# Side-chain replacements in a minibinder against enoyl-CoA hydratase

The target is enoyl-CoA hydratase from *Hoyosella subflava*.

Target sequence: MLCNQITVAAENAQFIQYEVSRGLFPFGGGTVRWPLAAGTHNAYRYMLTGEPFDAAEAHRIGIVQQVVLATECLPAAIEMAQKIAMQAPLGVQAVLRNTRLAEARGSDAALGRLRREIVKIFLSKDIRRGLKAFQERRPARFEGN

Starting binder sequence: SPVEELESVLENYRRRYGGLRDPVRIFVVLPEEELNSEERAVIEYVRENPDVAAIIVLIVEMP

All structures and outcomes here come from computational prediction, with no laboratory measurement behind them.

## Y13F/M62P

Binder Tyr13, in the first helix, rests against target Ala85, while Met62, near the chain's end, touches target Gln14 and Phe15. Replacing both is expected to enhance affinity, and this design becomes the parent sequence. Phe13 reaches target Ala81, Ile84 and Ala85, and Pro62 makes no lasting contact. A ring without a hydroxyl plausibly suits this nonpolar patch, though either replacement could be responsible.

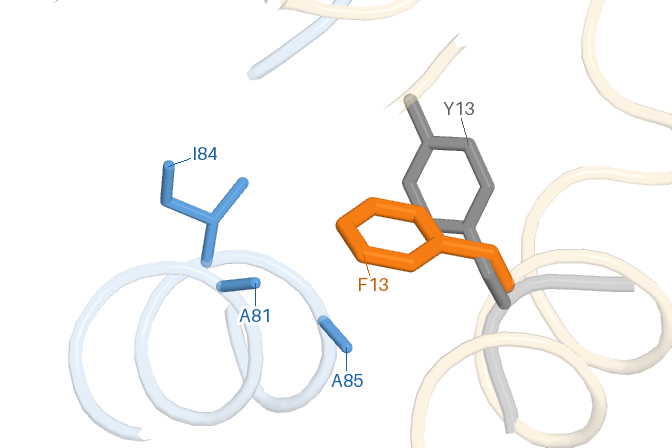
Y13F beside target Ala81, Ile84 and Ala85, with the old side chain gray, the new one orange and target residues blue. In every panel, a dashed line is a polar contact in that particular model; only those that persist from model to model count as bonds in the text.

## Y17M/R25I

Tyr17, in the binder's first helix, hydrogen-bonds to the backbone of target Ile84 and touches Ala85, Pro89, Val92 and Gln93. Binder loop residue Arg25 pairs its backbone with target Asn4 and Ile6. The design is predicted to bind far more weakly and is discarded. The model cannot place it reliably, so losing the ring's broad contact is only a possible explanation.

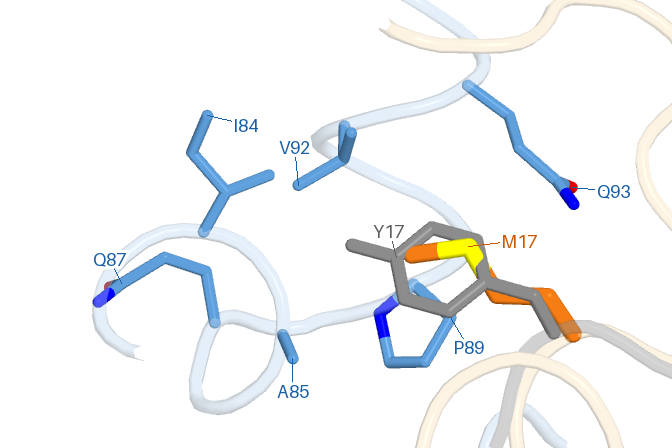
Y17M near target Ile84, Ala85, Pro89, Val92 and Gln93.

## Y17L/R25K

The same ring and loop residue now give way to leucine and lysine. Computed binding drops sharply, and the parent sequence stays. Lys25 preserves the backbone bonds, but Leu17 touches only target Pro89. Leucine is probably too small to span the tyrosine's site, although the lysine may contribute to the loss.

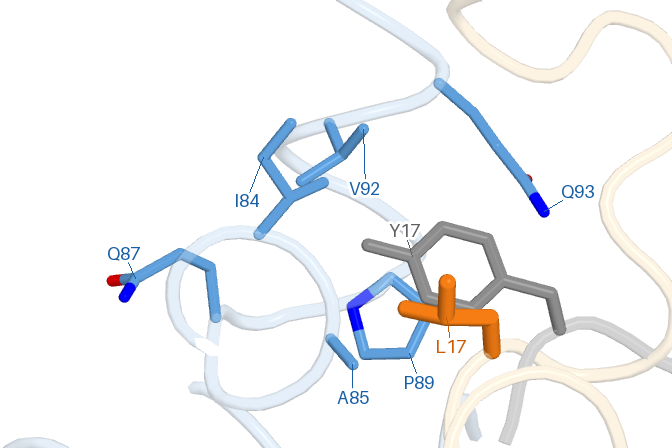
Y17L with target Ile84, Ala85, Pro89, Val92 and Gln93.

## F13E/F27Q

Binder Phe13 covers target Ala81, Ile84 and Ala85. Phe27, in the binder's first strand, touches target Gln5 and Thr7 and pairs its backbone with Ile6 and Val8. This design comes out behind in the prediction and is set aside. Gln27 retains the pairing and adds a hydrogen bond to target Thr7, whereas Glu13 touches only Ala85, and binder Tyr17 loses its hydrogen bond. A charge on the nonpolar patch is the likelier cause.

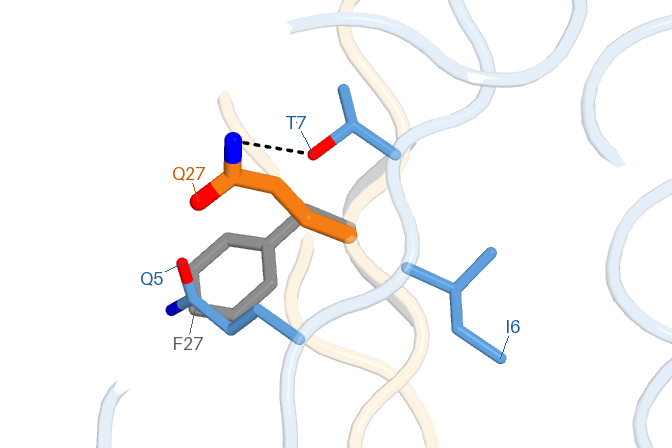
F27Q alongside target Gln5, Ile6 and Thr7.

## Y17F

This replacement removes only the hydroxyl of binder Tyr17, the residue bonded to the backbone of target Ile84. Predicted affinity is essentially unchanged, so the parent sequence keeps tyrosine. Phe17 loses the bond but still touches target Ala85, Pro89, Val92 and Gln93, suggesting that the ring matters more than its hydroxyl.

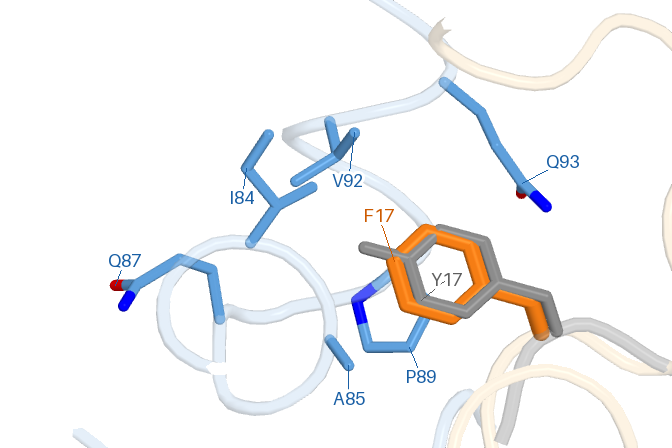
Y17F among target Ile84, Ala85, Pro89, Val92 and Gln93.

## R16M/L30D

Arg16, in the binder's first helix, only grazes the target around Met86 and Phe142. Leu30, in the first strand, lies against target Ala70 and Cys73. The pair is expected to reduce affinity greatly and is rejected. No dependable complex emerges to show why, but aspartate would bring a charge to a nonpolar contact.

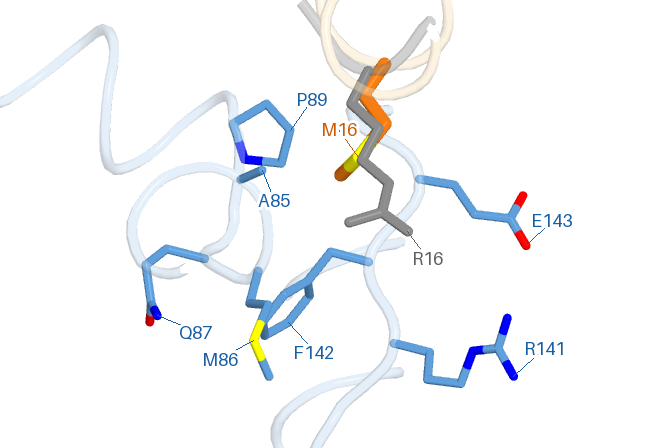
R16M near target Ala85, Met86, Arg141 and Phe142.

## R25P/E34L

Binder Arg25 makes backbone bonds to target Asn4 and Ile6, while loop residue Glu34 hydrogen-bonds to target Asn12 and touches Ala70. The design falls far behind in the prediction and is dropped, its position on the target uncertain. Proline lacks a backbone NH and leucine's side chain cannot hydrogen-bond, so either could remove a polar link.

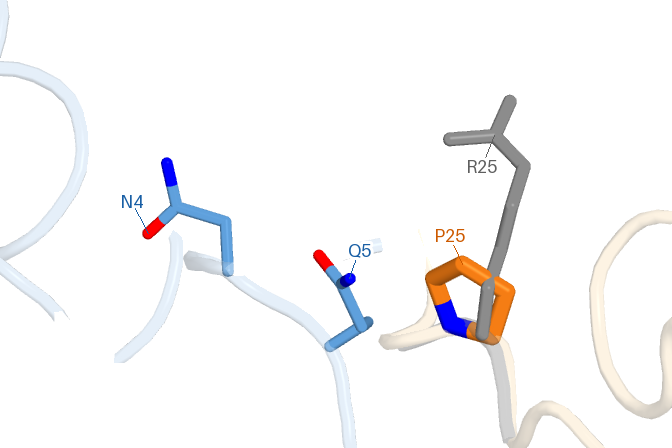
R25P next to target Asn4 and Gln5.

## P2L

Pro2, at the start of the binder's first helix, brushes target Leu74 and Ile78. With leucine here, the binder is predicted to bind more tightly, and it becomes the parent sequence. Leu2 settles against target Pro75 and Ile78, while binder Leu30 and Glu39 gain contact with target Leu74. The longer side chain probably covers hydrophobic surface that proline cannot reach.

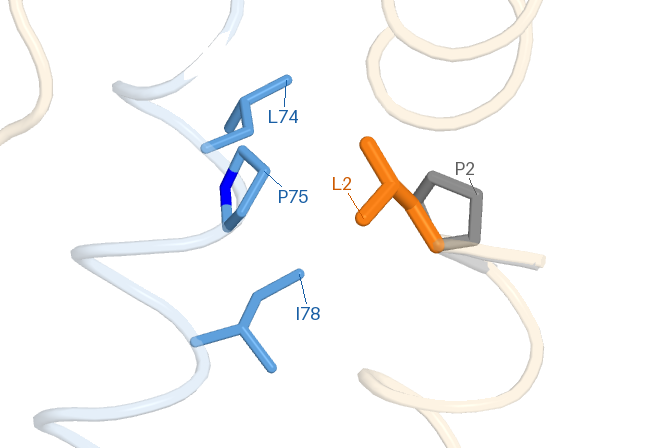
P2L beside target Leu74, Pro75 and Ile78.

## Y17F/I26W

Binder Tyr17 bonds to target Ile84 and touches Pro89, Val92 and Gln93; Ile26, in the first strand, sits against target Ala77, Met80 and Ala81. Computed binding goes down steeply, and neither replacement is kept. Because Y17F alone was neutral in the earlier parent sequence, suspicion falls on Trp26. It adds contacts with target Ile6 and Ile84 but may be too bulky for the site.

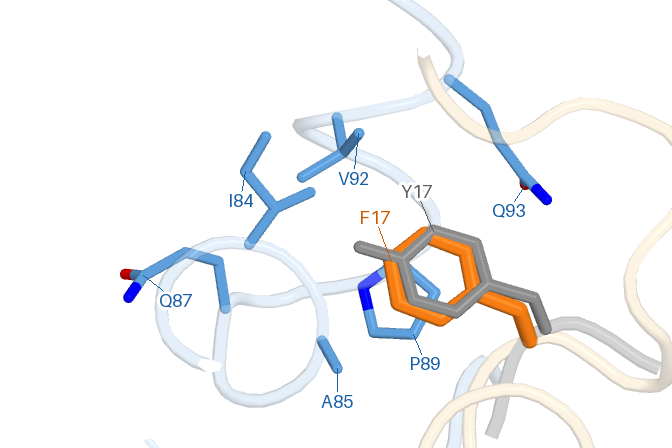
Y17F with target Ile84, Ala85, Pro89, Val92 and Gln93.

## V28L/V42S

Val28, in the binder's first strand, touches target Cys73 and Leu74, and Val42, in the second helix, also meets Leu74. The design is expected to have much lower affinity and is abandoned. Leu28 additionally reaches target Val8 and Ala77, but Ser42 hardly meets Leu74, and binder Leu30 and Glu39 lose contact with it. Crowding at 28 or poorer hydrophobic cover at 42 could explain the result.

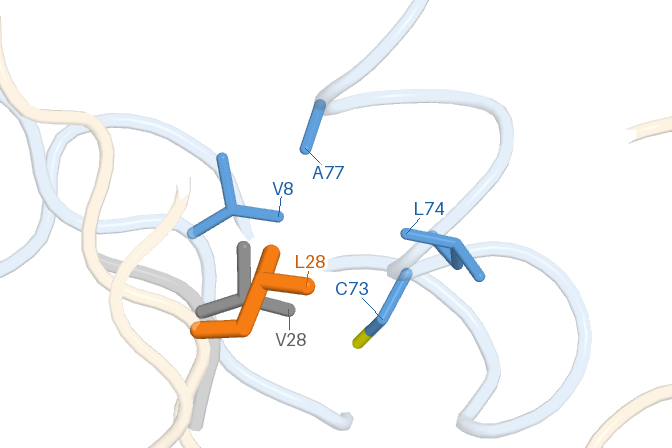
V28L among target Val8, Cys73, Leu74 and Ala77.

## V9H

Val9, in the binder's first helix, fits against target Ala81 and Gln82. Histidine is predicted to weaken binding greatly, so valine stays. His9 hydrogen-bonds to target Gln82 and touches Ile78, but leaves Ala81, and binder Phe13 loses target Ala81 and Ile84. The larger, polar ring seems to disturb the helix's fit by more than a hydrogen bond can repay.

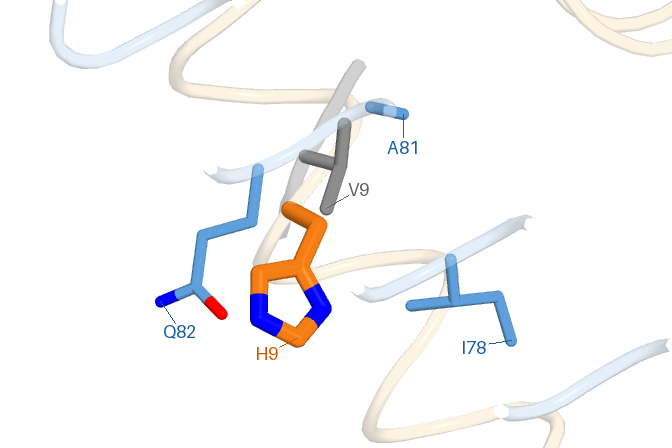
V9H near target Ile78, Ala81 and Gln82.

## L2F/L58F

Binder Leu2 touches target Pro75 and Ile78, while Leu58, in the second strand, skims target Leu74. The design comes out about level in the prediction, and the parent sequence is retained. Both phenylalanines reach target Leu74, but binder Leu30 loses it, so the extra bulk may simply redistribute contact.

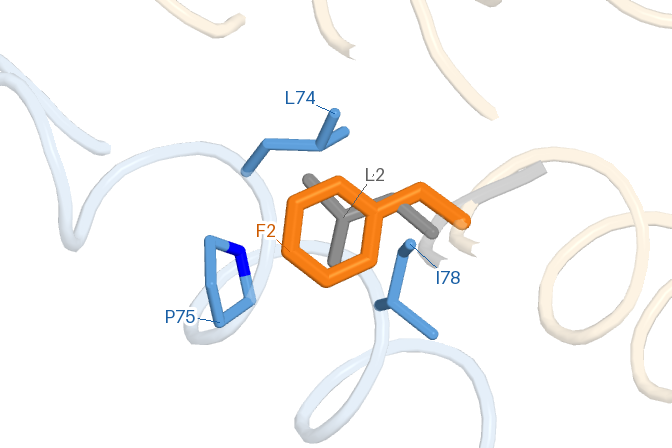
L2F beside target Leu74, Pro75 and Ile78.

## F27R/E34D

Binder Phe27 lies over target Gln5 and Thr7, and Glu34 has no persistent target contact in the current parent sequence. Computed binding goes up, and both replacements are carried forward. Arg27 touches target Asn4 and Thr7 with its backbone pairing intact, while Asp34 hydrogen-bonds to target Asn12 and touches Ala70. Arginine may suit the polar strand surface, and the shorter acid may be better placed, but their contributions cannot be separated.

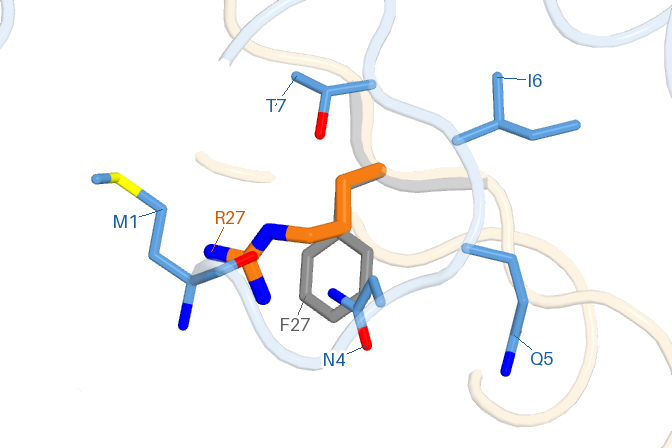
F27R alongside target Asn4, Gln5, Ile6 and Thr7.

## N36L/I55P

Binder loop residue Asn36 lightly touches target Thr71, as Ile55, in the third helix, does target Ala81. The replacements are expected to reduce affinity and are not adopted. Neither new residue holds a target contact, and binder Ile56 shifts from target Ile78 to Ala81. Proline may distort the helix, though the contacts offer no clear explanation.

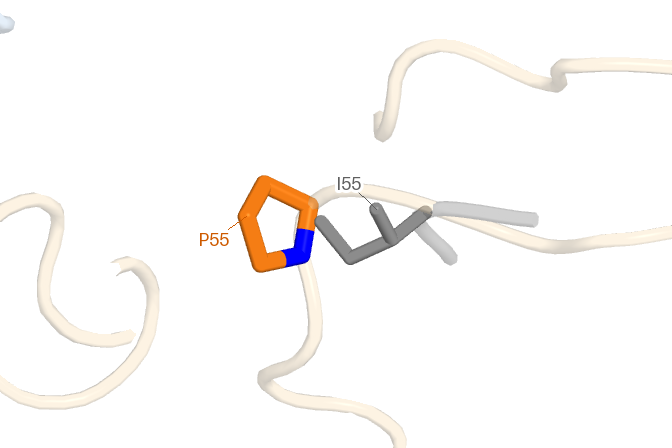
I55P, with the old binder superimposed on the new pose and no target residue near enough to draw.

## E39G/E61Q

Glu39, in the binder's second helix, touches target Leu74. Glu61, in the second strand, meets target Ala13 and Gln14 and hydrogen-bonds to the latter's backbone. Predicted binding scarcely moves, and the parent sequence stands. Gln61 keeps that bond, and binder Leu58 picks up target Leu74 as Gly39 largely relinquishes it. Neither negative charge appears essential.

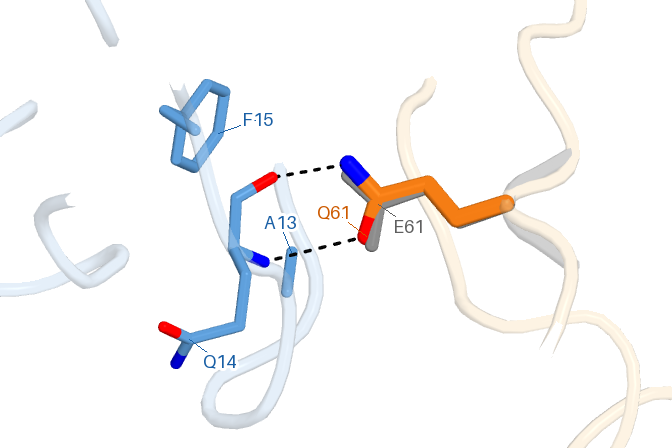
E61Q near target Ala13, Gln14 and Phe15.

## L6F/V29I

Leu6, in the binder's first helix, grazes target Ile78. Val29, in the first strand, pairs its backbone with target Val8 and Ala10 and touches Ala9 and Phe15. The design is predicted to bind much more weakly and is discarded. Phe6 meets target Ile78 and Ile29 adds Thr7, but binder Leu30, Ile56 and Glu61 each lose a contact. Either enlargement might push neighboring parts of the interface out of place.

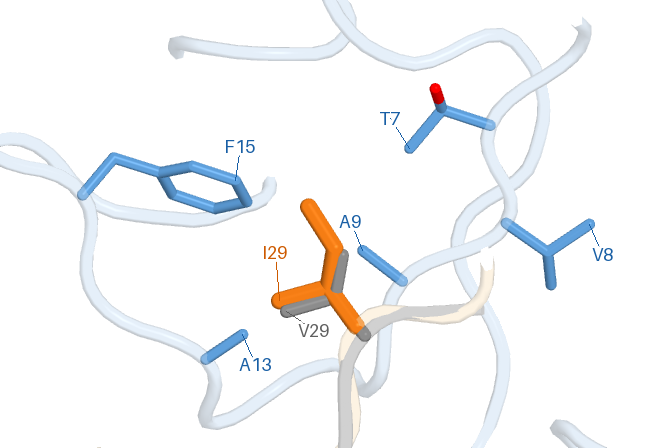
V29I among target Thr7, Val8, Ala9 and Phe15.

## R25E/E61L

Binder Arg25 now touches target Asn4 and pairs with the backbone of Gln5 and Ile6, while Glu61 bonds to the backbone of target Gln14. Computed binding goes down, leaving the parent sequence in place. Glu25 keeps only the bond to target Ile6, and Leu61 only the contact with Ala13. Lost hydrogen bonds at either site may account for the decline.

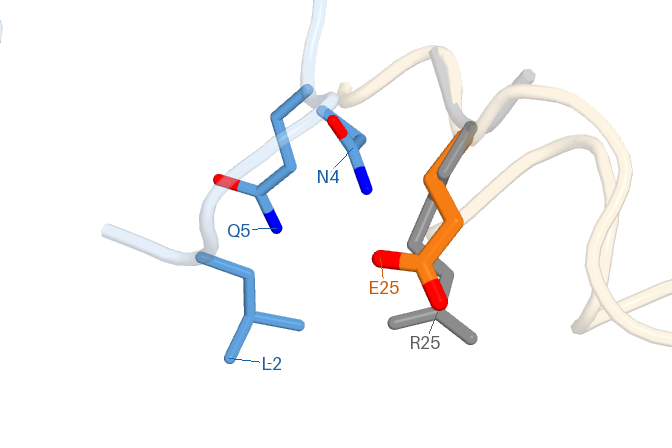
R25E next to target Leu2, Asn4 and Gln5.

## The resulting binder

The best design carries P2L/Y13F/F27R/E34D/M62P. Its interface is modelled with confidence, and it is predicted to bind far more tightly than the starting binder.

Final binder sequence: SLVEELESVLENFRRRYGGLRDPVRIRVVLPEEDLNSEERAVIEYVRENPDVAAIIVLIVEPP

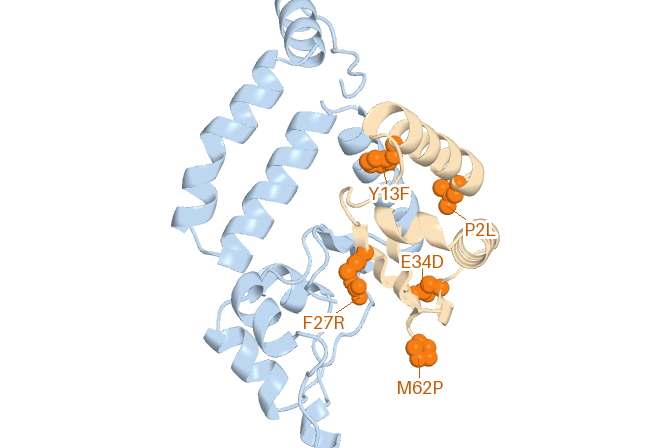
The final complex, with the target pale blue, the binder pale orange and side chains that differ from the start as orange spheres.

## What the target wants from a binder

The predictions favor a binder strand, with its preceding loop, whose backbone at positions 25, 27 and 29 pairs with the target between Gln5 and Ala10. Beside it, a helix presents hydrophobic side chains: leucine at 2 for target Pro75 and Ile78, compact valine at 9 for Ala81, phenylalanine at 13 for Ala81, Ile84 and Ala85, and an aromatic ring at 17 for Pro89 and Val92. Binder Ile26, Val28, Leu30 and Val42 add aliphatic cover from target Ala70 to Ala81.

Polar residues are favored around the edges. Binder Arg27 lies over target Thr7, Asp34 bonds to target Asn12, and glutamate or glutamine at 61 bonds to target Gln14. Binder Asp22 forms a salt bridge with target Arg100, though its contribution is untested.

The clearest thing to avoid is histidine at 9. Evidence from paired replacements also argues, less firmly, against charge at 13 or 30, a nonaromatic residue at 17, extra bulk at 6, 26, 28 or 29, serine at 42, proline at 55 and replacing Arg25. Added contacts often accompany weaker predicted binding, so a close fit appears to matter more than size.